Interviewer: This site on PqqD, the pyrroloquinoline quinone biosynthesis peptide chaperone from Alphaproteobacteria, mixes hydrophobic side chains with acidic ones beside a strand edge. A nanobody has to cover the greasy parts while finding partners for the polar groups it takes out of water.

The target is: MRAAALRNPGSRRPRGSGDDAVSQPRLAPGVRLSFDQRRQSWILQAPERVVLLDAIGADVLKHVDGKTATAAIVASLAEEYDASADEIAGDIADLIADLAERGLLVVR

The starting nanobody is: EVQLVESGGGLVQPGGSLRLSCAASGFRFRFSIMSWVRQAPGKGLEWIGRILGDGSTFYNPSLKSLVTISRDNSKNTLYLQMNSLRAEDTATYYCAKSRSAGIIGFNPLDGLDYWGQGTTVTVSS

A model of the two together, with the target as the first chain:
């Protein structure tokens, strides 16, 4: 018997609905990307919490400005990581969806 | 389809050691943030630790001296080495994948969306 998973009850599928490639994500009001000198890493700072980022999360969020399409972010990172664009697209879509569900990104 | 399969559990004497494995498929393991979690009989979930894609590890402070987490990206396999086992380490041990690469939340159980079926370790007292 599996432990009860903390599955997000969000009805949105983990994969995008086919609209993620053209979306232009932006940080939600009051959310800032900042560099934490003590940790030597990037964080998302929100009014009542801090979210820590690994290298991939930081790289994605450095491209998030409300004007850069998700597909362009994917293309840049796929080249940098020498990775399949299809797989990186999925990882980036999952990250964006997760952050949007947490109220840290706005996606149109 | 994400699949995680733990193995290596069993009966071990107190003071013994055991290495658990988690075979992963259906996602790019190289970028994943992976965790080990355990559940003793009649108790809640206890996070053991996590490992990032670059090999960096983070441990539950109360278990740090007991465990070592490692990964082999060429084999898509996550490992948990446990040493100096005691009866209280009897539990079902799960590997888990974070929903997304990129986020290291403060609550270590948040965002663990994919779980294996677990492997049982019994330490006889």
């Amino acid at each position: 018997m599996r432990a009860a998973a903390l599955r997000n009850p969000g009805s949105r599928r983990p994969r995008g609905s086919g609209d993620d490639a053209v979306s232009q994500p932006r940080l939600a009001p009051g959310v800032r990307l900042s560099f934490d000198q003590r940790r030597q890493s990037w964080i998302l700072q929100a009014p009542e919490r801090v979210v820590l980022l690994d290298a991939i999360g930081a790289d994605v969020l450095k491209h998030v400005d409300g004007k850069t399409a998700t597909a362009a972010i994917v293309a840049s990172l796929a080249e940098e990581y020498d990775a399949s664009a299809d797989e990186i697209a999925g990882d980036i879509a999952d990250l964006i969806a997760d952050l949007a569900e947490r109220g840290l990104l706005v996606v149109r | 389809e994400v699949q995680l399969v733990e193995s290596g559990g069993g009966l071990v004497q107190p003071g013994g050691s055991l290495r658990l494995s988690c075979a992963a498929s259906g996602f790019r393991f190289r970028f994943s943030i992976m965790s080990w979690v355990r559940q003793a009989p009649g108790k809640g979930l206890e996070w053991i630790g996590r490992i990032l894609g670059d090999g960096s590890t983070f441990y539950n402070p109360s278990l740090k001296s007991l465990v070592t987490i490692s990964r082999d990206n060429s084999k898509n396999t996550l490992y948990l080495q446990m040493n100096s086992l005691r009866a209280e380490d009897t539990a079902t041990y799960y590997c888990a994948k974070s929903r997304s690469a990129g986020i290291i939340g403060f609550n270590p159980l948040d965002g663990l969306d994919y779980w294996g079926q677990g492997t049982t370790v019994t330490v006889s007292s």

With each chain numbered sequentially, without antibody numbering, how do they meet?

Designer: The binder's CDR3 loop lies against target residues Leu52 to Asp54 and the helix carrying Asp98, while CDR1 reaches toward target Tyr81 and Glu87. However plausible, all the structures and outcomes here are computed, not measured.

Interviewer: With the starting design as the reference, what does Gly102 to Ala in CDR3 do?

Designer: It ranks lower. The glycine's backbone hydrogen-bonds to target Asp54. A methyl group may hinder that close approach, but the candidate has no reliable pose to confirm this.

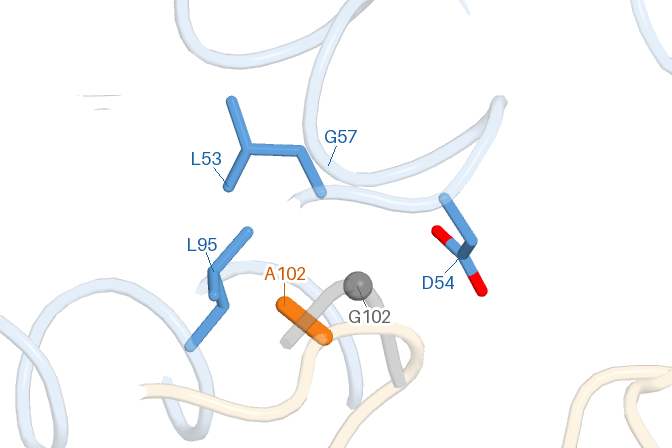
Gly102 to Ala, laid onto the earlier pose near target Leu53 and Asp54, with the old residue gray, the new one orange and the target blue. Dashes in these pictures mark polar contacts in a single prediction; the text follows the consensus of the predictions, so the two can differ.

Interviewer: And Phe106 to Asp, further along CDR3?

Designer: Predicted binding is far stronger, and this becomes the reference. Phenylalanine rests against target Val50 and Leu52, whereas aspartate only grazes Arg49 to Val51. Meanwhile, binder Gly105 gains a backbone hydrogen bond with target Leu52, so removing the ring may let the loop pair more closely with the strand.

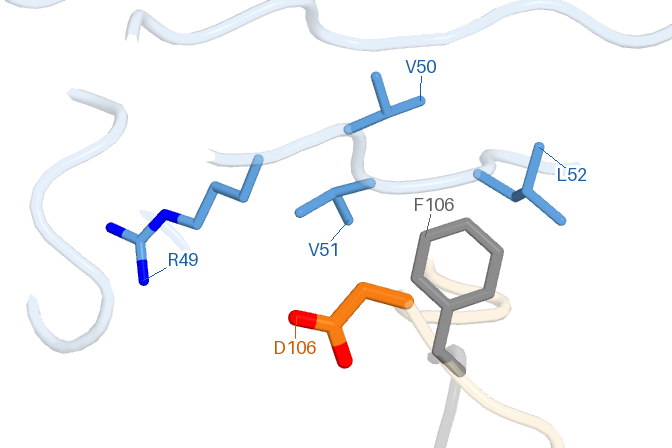
Phe106 to Asp beside target Arg49 through Leu52.

Interviewer: What about Tyr114 to Gln, at the end of CDR3?

Designer: It probably ranks lower, so tyrosine stays. A faint contact with target Arg12 disappears, and binder Arg99 comes near target Arg102, where the positive charges may repel.

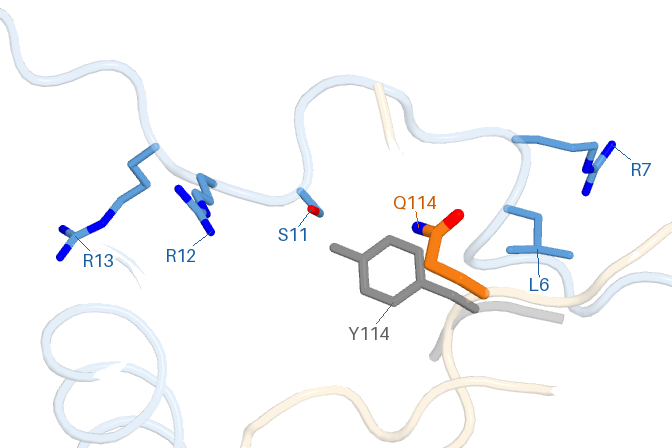
Tyr114 to Gln, with target Leu6, Arg7 and Arg12.

Interviewer: How does Phe58 to Ser in CDR2 fare?

Designer: Predicted affinity increases, and serine joins the reference. Neither residue has a lasting contact with the target. The pose shifts, and binder framework residue Tyr94 meets target Met1, but the contacts do not clearly explain the gain.

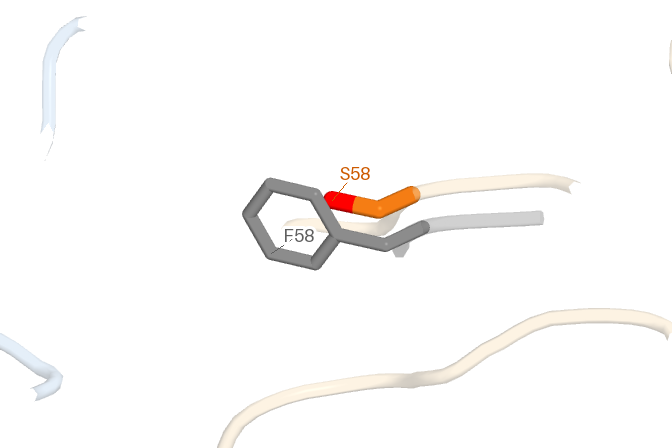
Phe58 to Ser, with no target residue near enough to draw.

Interviewer: What follows from Ala101 to Tyr in CDR3?

Designer: That candidate ranks far lower. Alanine just brushes target Leu95, while tyrosine lies against Ile56 and hydrogen-bonds to Asp91. However, the pose moves, and binder Ile33 and Arg99 lose their packing on target Asp54 and Asp98, respectively. The large ring seems to gain its contacts at the expense of others.

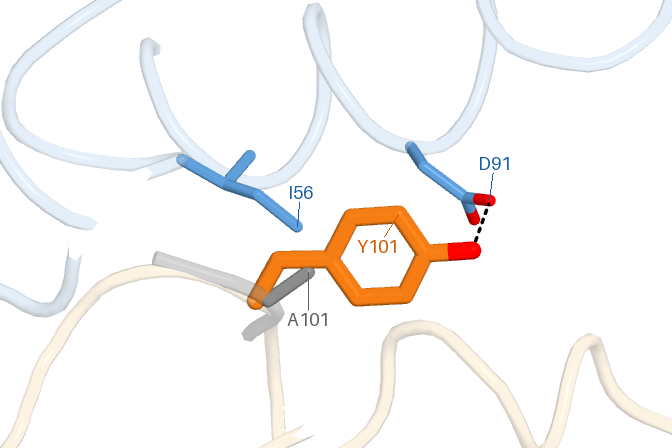
Ala101 to Tyr beside target Ile56 and Asp91.

Interviewer: And Ile33 to Gly in CDR1?

Designer: Predicted binding is much weaker, with no dependable pose. Isoleucine leans on target Asp54. Glycine has no side chain to offer and may also loosen the loop.

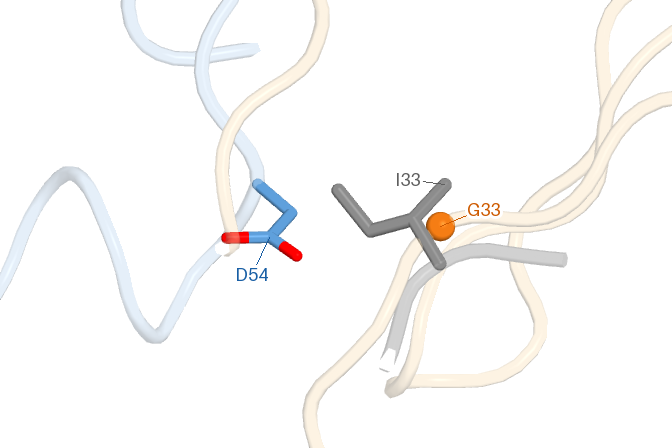
Ile33 to Gly next to target Asp54.

Interviewer: In the same loop, what does Arg28 to Lys do?

Designer: Predicted affinity decreases sharply. Arginine makes a salt bridge with target Asp91 and a hydrogen bond to the backbone of Glu87. Lysine touches both residues but makes neither bond. Since the charge is unchanged, arginine's broad guanidinium group is probably what matters.

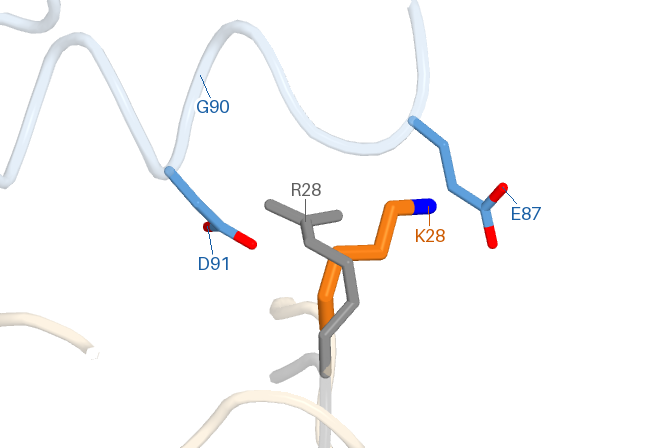
Arg28 to Lys near target Glu87, Gly90 and Asp91.

Interviewer: How about Arg99 to Tyr in CDR3?

Designer: It ranks far below the reference. Tyrosine contacts target Arg12 and Asp98 but cannot replace arginine's salt bridges to Asp98 and Glu101. Binder Gly105 also loses its backbone bond, and binder Asp110 its salt bridge to target Arg102, suggesting that the disturbance spreads along the loop.

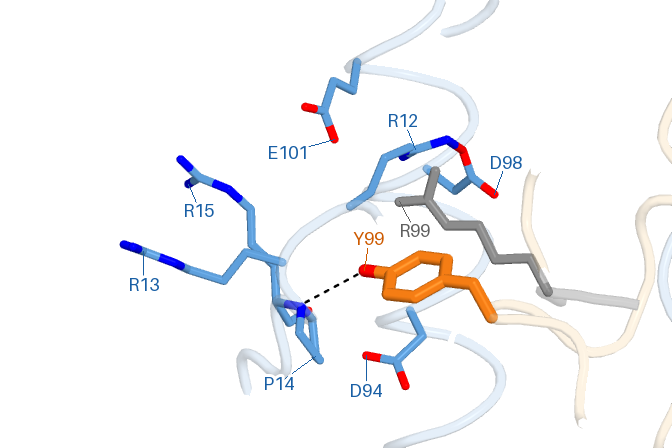
Arg99 to Tyr among target Arg12, Asp98 and Glu101.

Interviewer: And its neighbor, Ser100 to Gly?

Designer: This mutation makes predicted binding much weaker and leaves the pose uncertain. Serine sits against target Leu95 and hydrogen-bonds to Asp98. A small hydroxyl-bearing side chain appears well suited to meeting a carboxylate in close quarters.

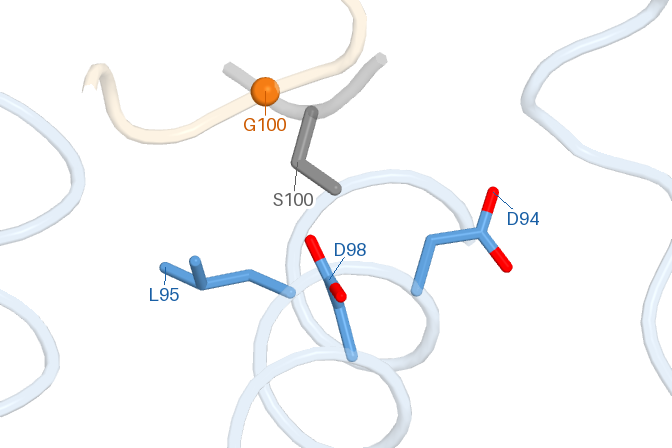
Ser100 to Gly by target Asp94, Leu95 and Asp98.

Interviewer: What happens with Gly105 to Glu in CDR3?

Designer: Predicted affinity is essentially unchanged, and the reference keeps glycine. The backbone bond to target Leu52 gives way to a salt bridge with Arg102, while the pose shifts and some packing on target Asp54 is lost. The gains and losses may roughly cancel.

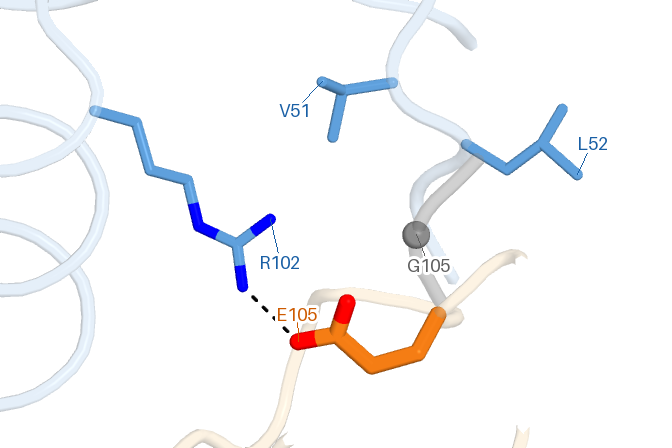
Gly105 to Glu with target Val51, Leu52 and Arg102.

Interviewer: What does Gly102 to Ala do in the present reference, which carries Asp106 and Ser58?

Designer: Here it ranks far lower. The backbone bond with target Asp54 is gone, and alanine makes only glancing contacts. In the shifted pose, binder Ile103 leaves target Leu95 and Asp98 for Leu52. Both alanine candidates suggest that the loop needs glycine's small size or backbone freedom here.

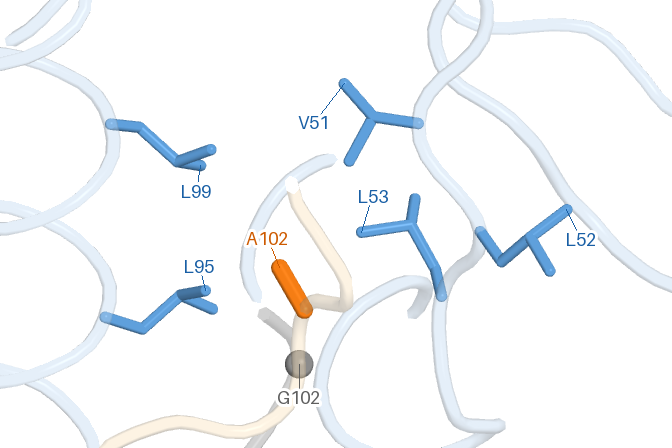
Gly102 to Ala, with the old binder laid onto the new pose near target Leu52, Leu53 and Leu95.

Interviewer: What about Arg99 to Leu?

Designer: There is a large decrease in predicted affinity, and no trustworthy pose emerges. Leucine has no charge to pair with target Asp98 and Glu101, and hydrophobic bulk is apparently no substitute.

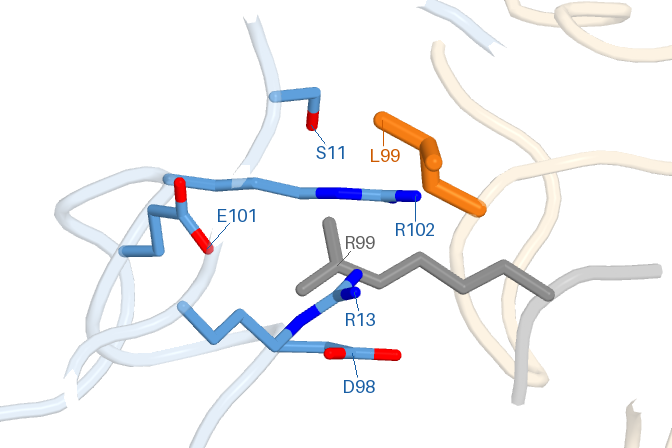
Arg99 to Leu near target Asp98, Glu101 and Arg102.

Interviewer: And Arg99 to Glu?

Designer: Predicted binding is again far weaker, with the placement unresolved. Glutamate would face the target acids that arginine pairs with. Repulsion may contribute, but the uncharged replacements also fare badly, so the likely common cause is loss of the salt bridges.

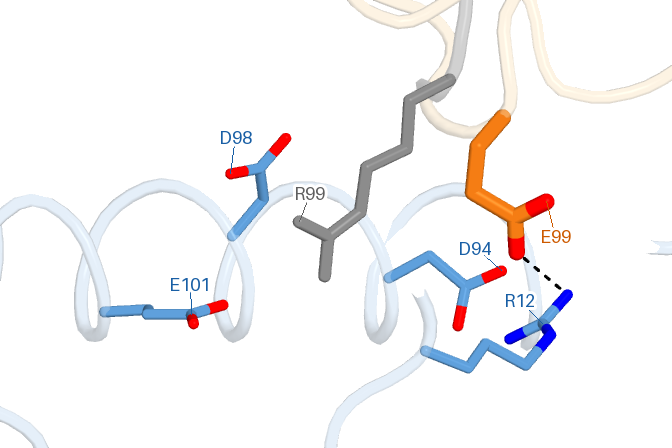
Arg99 to Glu near target Asp94, Asp98 and Glu101.

Interviewer: How does Ile104 to Leu in CDR3 compare?

Designer: It ranks much lower. Both isomers make a backbone bond with target Leu52 and lie along Leu52 to Asp54, so the local contacts do not explain it. Elsewhere, binder Ile33 parts from target Asp54, and binder Tyr94 from Met1. Isoleucine's branching near the backbone might help hold the loop extended.

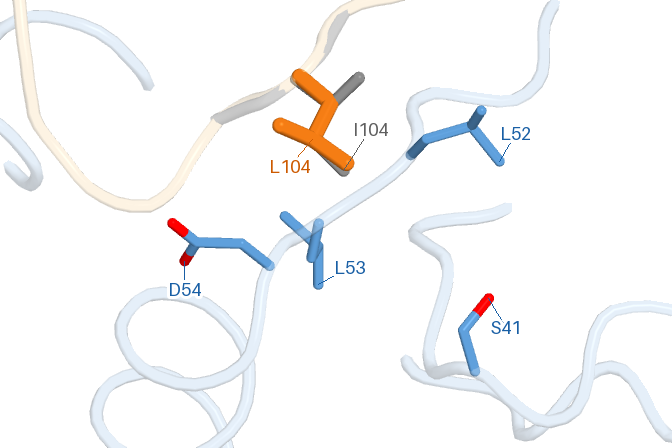
Ile104 to Leu against target Leu52, Leu53 and Asp54.

Interviewer: What does Gly105 to Tyr give?

Designer: Much weaker predicted binding. Tyrosine hydrogen-bonds to target Asp98, but the backbone bond to Leu52 goes, as do binder Arg99's packing on Asp98 and binder Asp110's salt bridge to Arg102. Glutamate loses that backbone bond too and is tolerated, so tyrosine's bulk or lack of a compensating charge may be the difference.

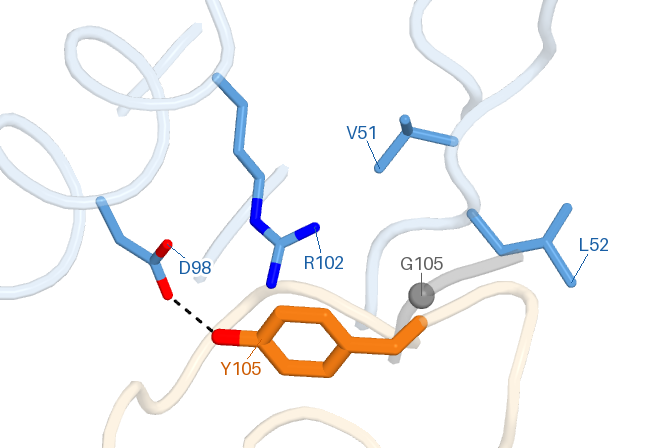
Gly105 to Tyr with target Leu52, Asp98 and Arg102.

Interviewer: And the binder's own Leu52 to Asp, in CDR2?

Designer: It ranks higher and becomes the reference. Both residues touch target Asp54, and aspartate brings a like charge close, which hardly explains a gain. The benefit may lie with binder Arg28, which gives up packing on target Glu87 and gains a salt bridge to Asp94 and a hydrogen bond to the backbone of Gly90. Binder Asp110 loses its salt bridge and Tyr94 its contact with target Met1, so neither seems essential.

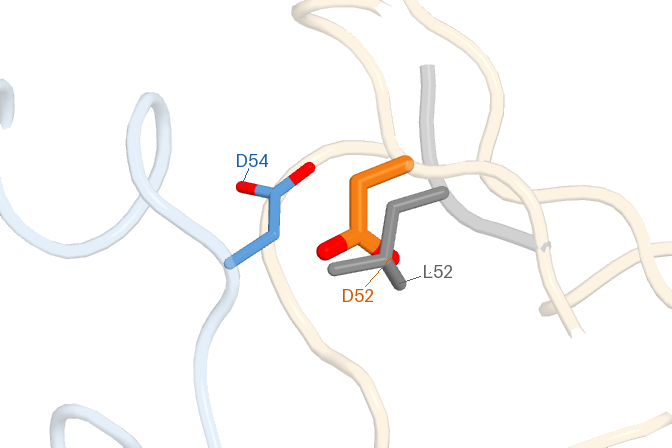
Binder Leu52 to Asp beside target Asp54.

Interviewer: Which candidate is best overall?

Designer: The one combining Phe106 to Asp, Phe58 to Ser and Leu52 to Asp. It ranks far higher than the start, and its interface is predicted with confidence.

Its sequence is: EVQLVESGGGLVQPGGSLRLSCAASGFRFRFSIMSWVRQAPGKGLEWIGRIDGDGSTSYNPSLKSLVTISRDNSKNTLYLQMNSLRAEDTATYYCAKSRSAGIIGDNPLDGLDYWGQGTTVTVSS

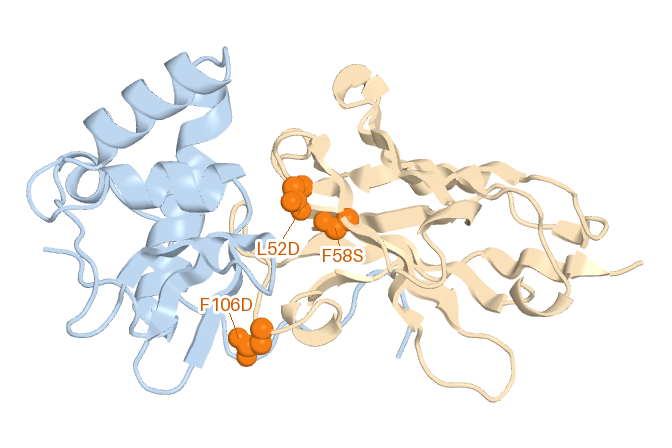
The whole final complex, with the target pale blue, the binder pale orange and its changed side chains, Asp52, Ser58 and Asp106, as orange spheres.

Interviewer: So what does this target want from a binder?

Designer: The predictions favor arginines at binder positions 28 and 99 and a serine at 100, all bonding to the target's acidic helix. They favor a compact CDR3, with a small Ala101 and with Gly102, Ile104 and Gly105 pairing with the backbone of target Leu52 and Asp54, while binder Ile33 supports the contact at Asp54. Binder Phe31 and Ile103 cover hydrophobic patches, though no mutation tests them. Smaller polar residues are preferred over the starting ones at binder positions 52, 58 and 106, apparently for indirect reasons.

The predictions argue against tyrosine at 101 or 105, even a methyl group at 102, and stripping the side chain from 33 or 100. They also warn against treating similar residues as interchangeable: lysine at 28 and leucine at 104 both carry a large predicted cost.